The target is a DUF371 domain-containing protein from Nanoarchaeota.

Target sequence: MKLVIKAKGNKLIKATHKSTLELTKDNYLTERGDCIIGISANYSVKDLPEDLKDHLLNEGKIKIVIKVDDLIDDIIAYGSRKLLLTNDRSIVIRKSNYIDDRTLAINSNKSAIDIDRELIERLKNEREMEFIIYY

Starting minibinder sequence: SEEEREELKKFAEELRKRMKEAKEEIKRLPPKAKKELSKLFQDFLKSNPGMLEFVEKGEIPDGNMSALLDDMDEFEVEFKEKLKKLSQ

Predicted structure:
């Protein structure tokens, strides 16, 4: 099964956060958004289809593929029985096991700082991205 | 509102507890590890001046709560990783 989420880059993207990676529905970014790699996302964790929510709540493994132009990167992360999935603005991936209402998955092998820097440079030039969740 | 302030006070108390625990853990380390992790903790505080203000007063001058909690999470990940390396 897969879900394709679309988002946009922004010139203020830093993608330097060492534990977290985030997409947001917001169409703006401030200097404090170290974990954000995409804005204007068409999904938040609240919007996820029920079969994906069930998979995550049963501690299921997911693979995330980030595509920008011809560049790709990937992330492995895990659901948790403790996920809330109630936030209506954001999707967050964490290296730790910390969960808030934005958290999609935990124990990730990558955070924002670990994403391919050439891919991040494309996003800083306002290219569009696909954030593809395989489950 | 008074209920929102009360919820913020609970978060501030939890963060203060986590920071106190990190400080106590550093105190028990051998000298080399203690020096390195003390620097990491001080650098975290220097980079997050609003953290102490939030903990003491429950006021976040210009941030949001999610960003503050993400920064604390980032610190804890770095702390654990550095501690693990120093144990090898």
């Amino acid at each position: 099964m897969k879900l394709v989420i679309k988002a946009k880059g922004n010139k203020l993207i830093k993608a330097t956060h060492k534990s977290t990676l985030e997409l947001t529905k917001d169409n703006y970014l401030t200097e404090r958004g170290d974990c954000i790699i995409g804005i204007s996302a068409n999904y938040s964790v609240k919007d996820l289809p029920e079969d994906l929510k069930d998979h995550l709540l049963n501690e299921g493994k997911i693979k995330i593929v980030i595509k920008v132009d011809d560049l790709i990167d990937d992330i492995i992360a895990y659901g948790s029985r403790k996920l809330l999935l109630t936030n209506d603005r954001s999707i967050v991936i964490r290296k730790s096991n910390y969960i808030d209402d934005r958290t999609l998955a935990i124990n990730s092998n990558k955070s924002a700082i670990d994403i391919d820097r050439e891919l991040i440079e494309r996003l800083k030039n306002e290219r569009e991205m696909e954030f593809i969740i395989y489950y | 509102s008074e209920e929102e302030r009360e919820e913020l006070k609970k978060f501030a108390e939890e963060l203060r507890k986590r920071m106190k625990e990190a400080k106590e853990e550093i105190k028990r380390l051998p000298p080399k590890a203690k020096k390195e992790l003390s620097k990491l903790f001080q650098d975290f505080l220097k980079s997050n001046p609003g953290m102490l203000e939030f903990v003491e007063k429950g006021e976040i001058p210009d941030g949001n709560m999610s960003a503050l909690l993400d920064d604390m999470d980032e610190f804890e990940v770095e702390f654990k990783e550095k501690l693990k390396k120093l144990s090898q």

Every structure and outcome described here reflects a computational prediction of the interface, not a laboratory measurement.

## Round 1: L69Y

Carrying L69Y, the complex is predicted to be far less stable than with the starting design. L69, on the binder's fourth helix, rests against target Y98, whereas the tyrosine variant cannot be placed reliably on the target. Its size or its polar hydroxyl may suit this contact poorly. The starting sequence remains the working design.

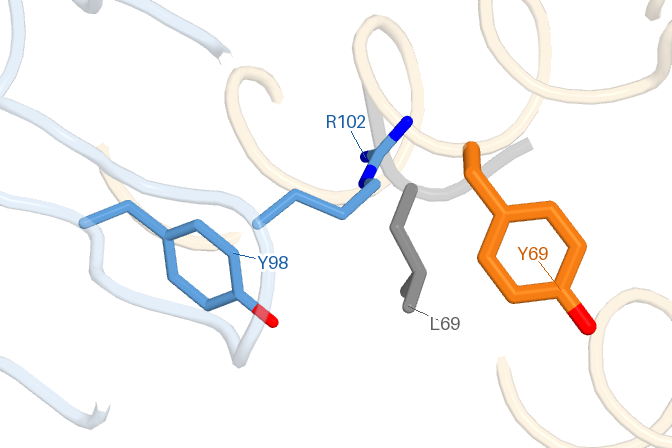
L69Y beside target Y98 and R102, with the old side chain in gray, the new one in orange and target residues in blue. Here and below, any dashes link polar atoms that lie close in one sampled model; the text goes by what most predictions agree on, which may be fewer bonds.

## Round 2: L69F

Under L69F, predicted affinity goes up. Like leucine, phenylalanine lies against target Y98, and its flat ring plausibly fits that aromatic neighbour better. Since tyrosine differs only by a hydroxyl, that group is the likely liability in L69Y, perhaps because it is costly to bury. L69F enters the working design.

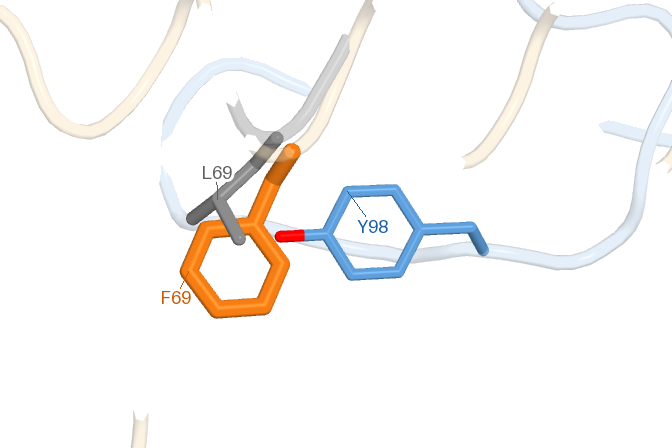
L69F beside target Y98.

## Round 3: D73F

Introducing D73F is expected to lower binding sharply. One helical turn beyond F69, binder D73 hydrogen-bonds to target S19 and S96 and leans on Y98. A phenyl ring cannot replace those bonds, which may be why no dependable binding mode emerges. D73 is retained.

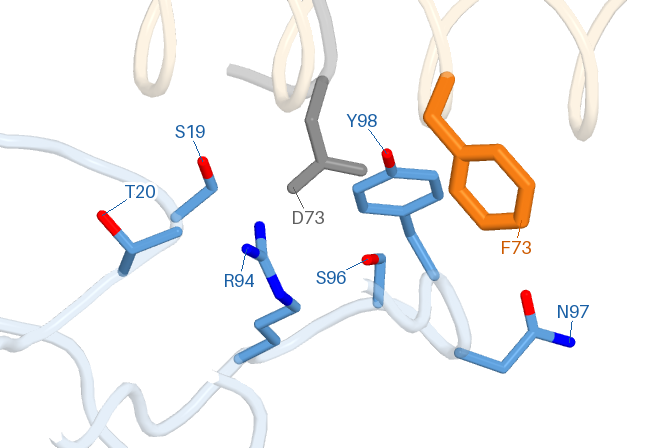
D73F among target S19, R94, S96 and Y98.

## Round 4: E74R

E74R, applied to the working design, yields a much looser binder in the prediction. Binder E74, also on helix 4, lies along target H17 and K18, hydrogen-bonds to the K18 backbone and uses its own backbone to bond with S19. Although target D34 places a like charge nearby, reversing the binder's charge leaves the placement uncertain. Arginine may forfeit the bond to K18 and repel that lysine, and the edit is dropped.

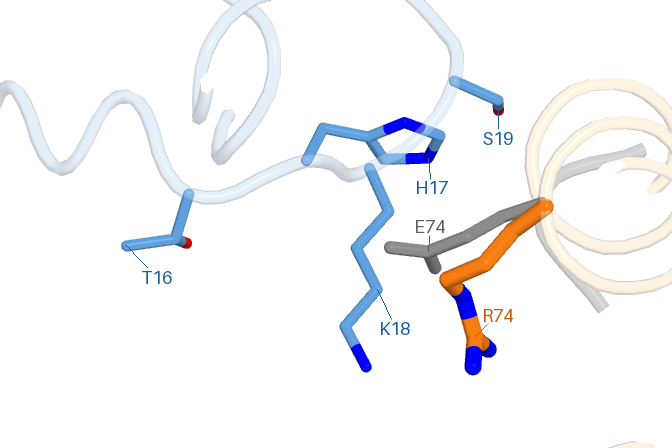
E74R beside target T16, H17, K18 and S19.

## Round 5: E74T

The E74T variant is likewise predicted to bind far more weakly than the working design. No reliable complex is obtained even with this neutral residue, so positive charge is not the whole explanation. Threonine is probably too short to reproduce glutamate's contacts with target H17 and K18, and its branched side chain is less suited to a helix. E74 stays.

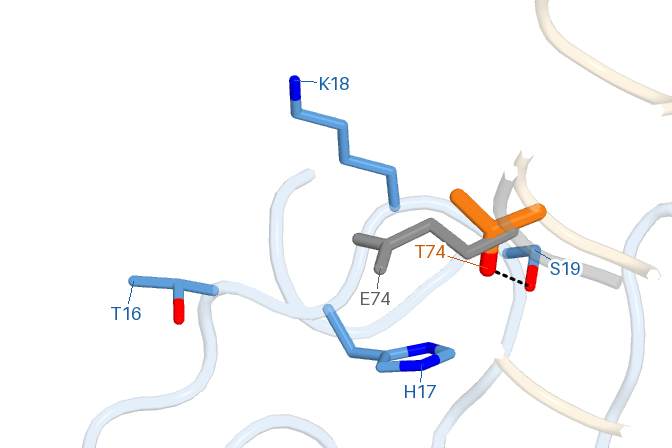
E74T with the target segment from T16 to S19.

## Round 6: E74H

If E74H is introduced, the computed effect on binding is a severe impairment. Histidine can form hydrogen bonds, yet the variant finds no convincing position on the target. A rigid, mostly neutral ring seems a poor substitute for a flexible carboxylate side chain beside target H17 and K18. The working design is unchanged.

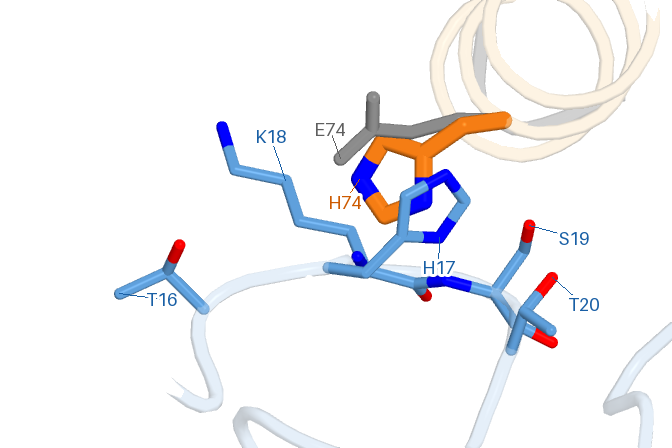
E74H, overlaid on the earlier design's pose, with target T16 to T20.

## Round 7: F69W

With F69W, the modelled complex appears far less stable than with the working design. Phenylalanine's contact with target Y98 gives way to an ill-defined arrangement. Taken with the tyrosine result, this suggests a site that accepts leucine or a plain phenyl ring but has little tolerance for extra bulk or polarity. F69 is kept.

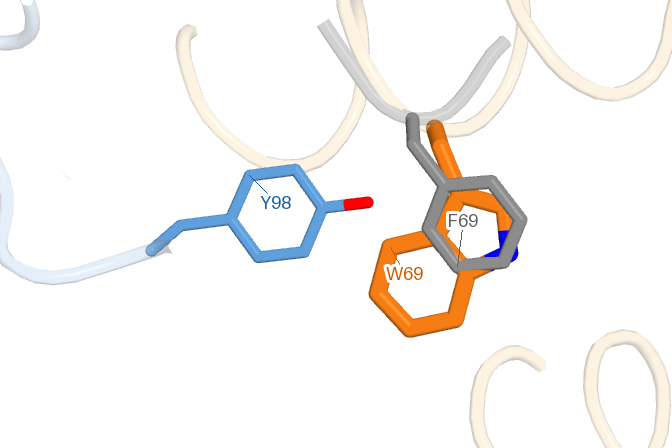
F69W, overlaid on the earlier design's pose, beside target Y98.

## Round 8: V77F

Under V77F, computed affinity rises. Further along helix 4, binder V77 contacts only target S19. Phenylalanine preserves that contact and extends to K95 and S96, so the gain probably comes from covering loop surface beyond valine's reach. The working design now carries L69F/V77F.

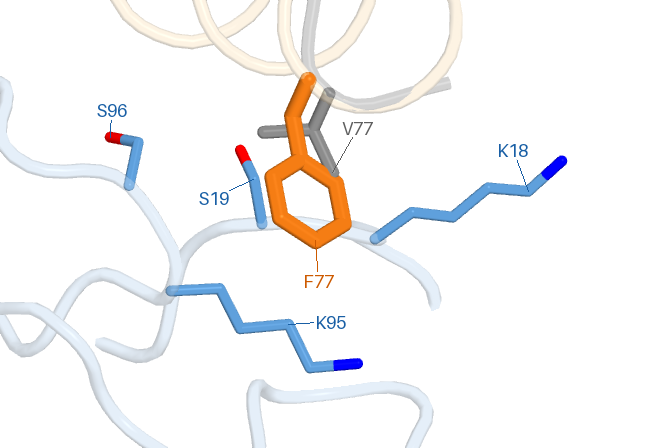
V77F among target K18, S19, K95 and S96.

## Round 9: D71P

Introducing D71P is predicted to weaken binding greatly. In the working design, D71 hydrogen-bonds to target H17 and forms a salt bridge with R32, while the proline variant has no trustworthy placement. Proline both removes the carboxylate and tends to disrupt a helix, and this round cannot separate the two effects. The edit is set aside.

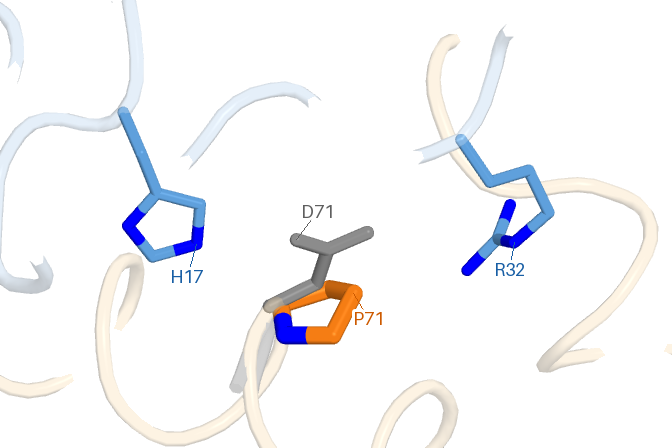
D71P, overlaid on the earlier design's pose, with target H17 and R32.

## Round 10: E78D

Applied to this binder, E78D yields much looser predicted binding. Both acids lie against target K18 and form a salt bridge with it, but elsewhere binder D71 loses its hydrogen bond to target H17. The shorter side chain may shift the helix as it reaches for the lysine, though the contacts hardly explain so large a decline. E78 remains.

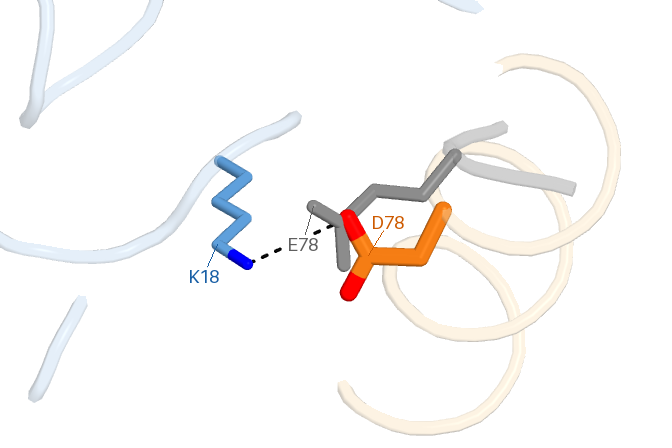
E78D beside target K18.

## Round 11: L68S

The L68S variant is expected to bind far more weakly than the working design. Binder L68 only grazes target R32, yet with serine the complex is no longer well defined. So slight a contact does not account for the result, and leucine may instead support helix 4 within the binder's own fold. L68 is retained.

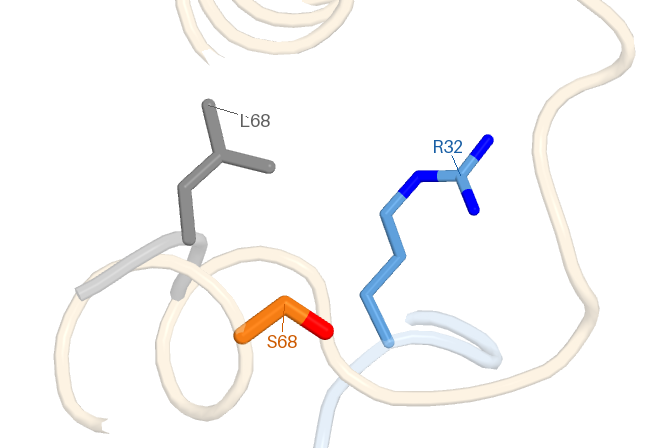
L68S beside target R32.

## Round 12: D62N

If D62N is introduced, predicted binding is essentially unchanged. D62, in a binder loop, rests against target R32, whereas asparagine makes no persistent contact with the target. That contact and the charge therefore seem to contribute little. With no clear gain, the working design keeps D62.

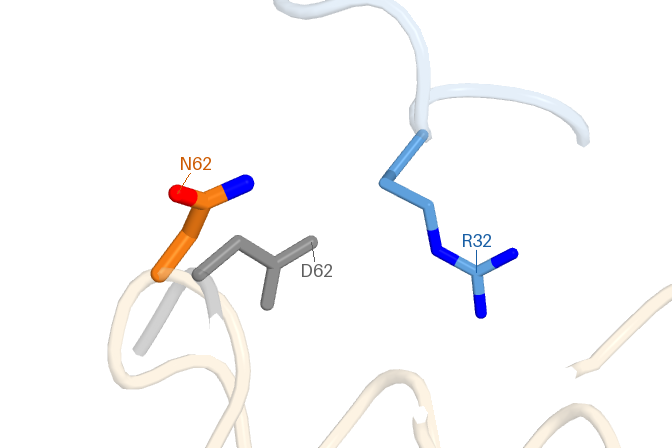
D62N beside target R32.

## Round 13: D71L

Carrying D71L, the complex is computed to be much less stable. Leucine can supply neither aspartate's hydrogen bond to target H17 nor its salt bridge to R32, and the binder's position becomes uncertain. Because leucine suits helices well, the loss of polar contacts is the simplest explanation shared with D71P. D71 stays.

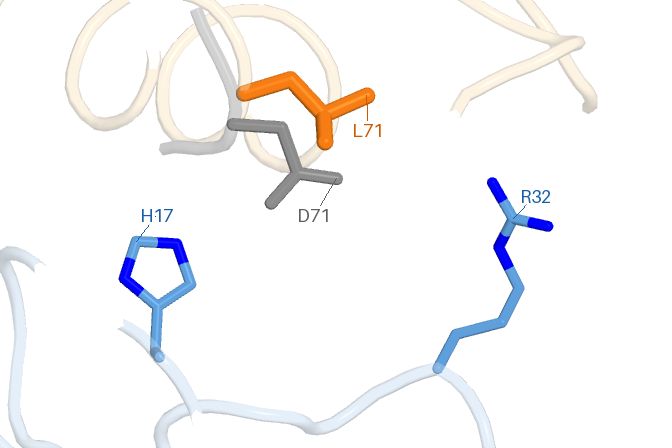
D71L with target H17 and R32.

## Round 14: E74L

Under E74L, modelled affinity falls steeply. Leucine still lies against target H17 and K18, but this position's hydrogen bonds to K18 and S19 disappear. Elsewhere, binder D70 loses its backbone bond to target H17, binder D73 its bond to target S19, and binder F77 its contact with the same serine. A new salt bridge from D73 to target R94 evidently does not compensate. Glutamate appears to hold the helix in register with this target loop, which would fit every replacement tried here, and it is kept.

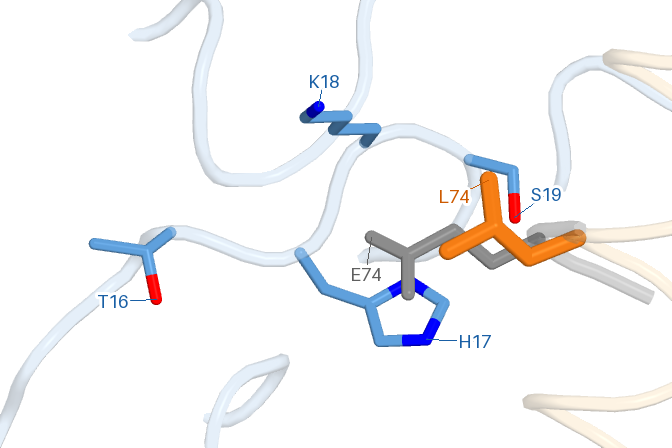
E74L beside target T16, H17, K18 and S19.

## Round 15: D70E

Introducing D70E is expected to reduce binding substantially. Binder D70 forms salt bridges with target R94 and R102, close to the acidic E22 and D100. Glutamate keeps those bridges and is no longer near D100, but the backbone hydrogen bond to target H17 gives way to simple packing, and the binder sits differently. The extra methylene may preserve charge pairing at the expense of overall fit. D70 is retained.

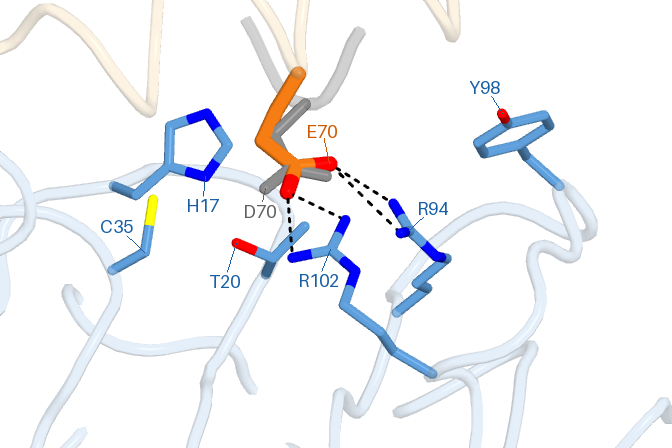
D70E among target H17, R94, Y98 and R102.

## Round 16: S66Y

S66Y, applied to the working design, yields a binder predicted to be tighter. Early in helix 4, S66 merely brushes target R102. Tyrosine lies against D101 and R102 and hydrogen-bonds to N87 and D101. A ring tipped with a hydroxyl plausibly suits these polar target loops because it offers both contact surface and a bonding partner. S66Y is carried forward.

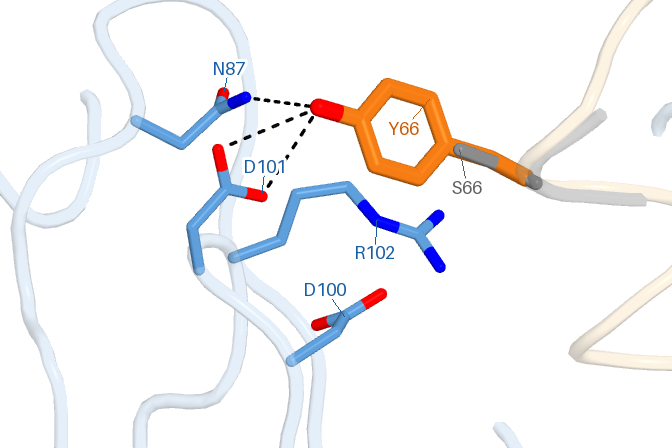
S66Y among target N87, D100, D101 and R102.

## The resulting design

The best design overall is S66Y/L69F/V77F, which has a confidently modelled interface and is predicted to bind far better than the start.

Final sequence: SEEEREELKKFAEELRKRMKEAKEEIKRLPPKAKKELSKLFQDFLKSNPGMLEFVEKGEIPDGNMYALFDDMDEFEFEFKEKLKKLSQ

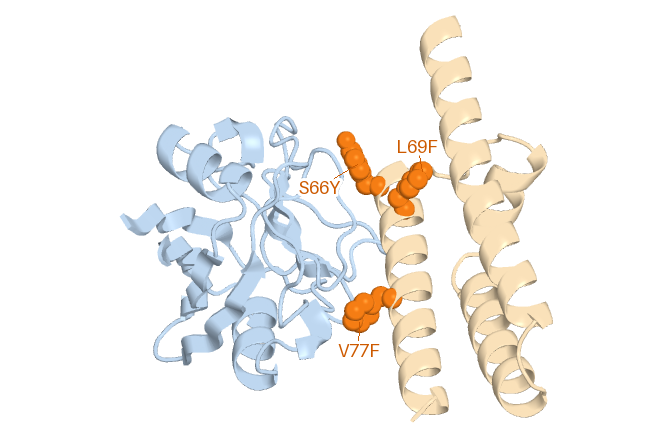
The whole final complex, with the target in pale blue, the binder in pale orange and the S66Y/L69F/V77F side chains as orange spheres.

For this target, the predictions favor a helix that combines precisely placed acids with well-fitted aromatic rings. Binder D70 pairs with target R94 and R102, D71 bonds to target H17, D73 to target S19 and S96, and E74 to the backbone of target K18, whose charge is met by binder E78. Reach appears to matter alongside charge, with aspartate preferred at 70 and glutamate at 78.

The gains come from uncharged binder positions around these acids: tyrosine at 66 for target N87, D101 and R102, phenylalanine at 69 for target Y98, and phenylalanine at 77 for target S19, K95 and S96. The acid at binder position 62 seems dispensable. The predictions argue against tyrosine or tryptophan at 69, against serine in place of L68, and against removing or resizing the interface acids of helix 4.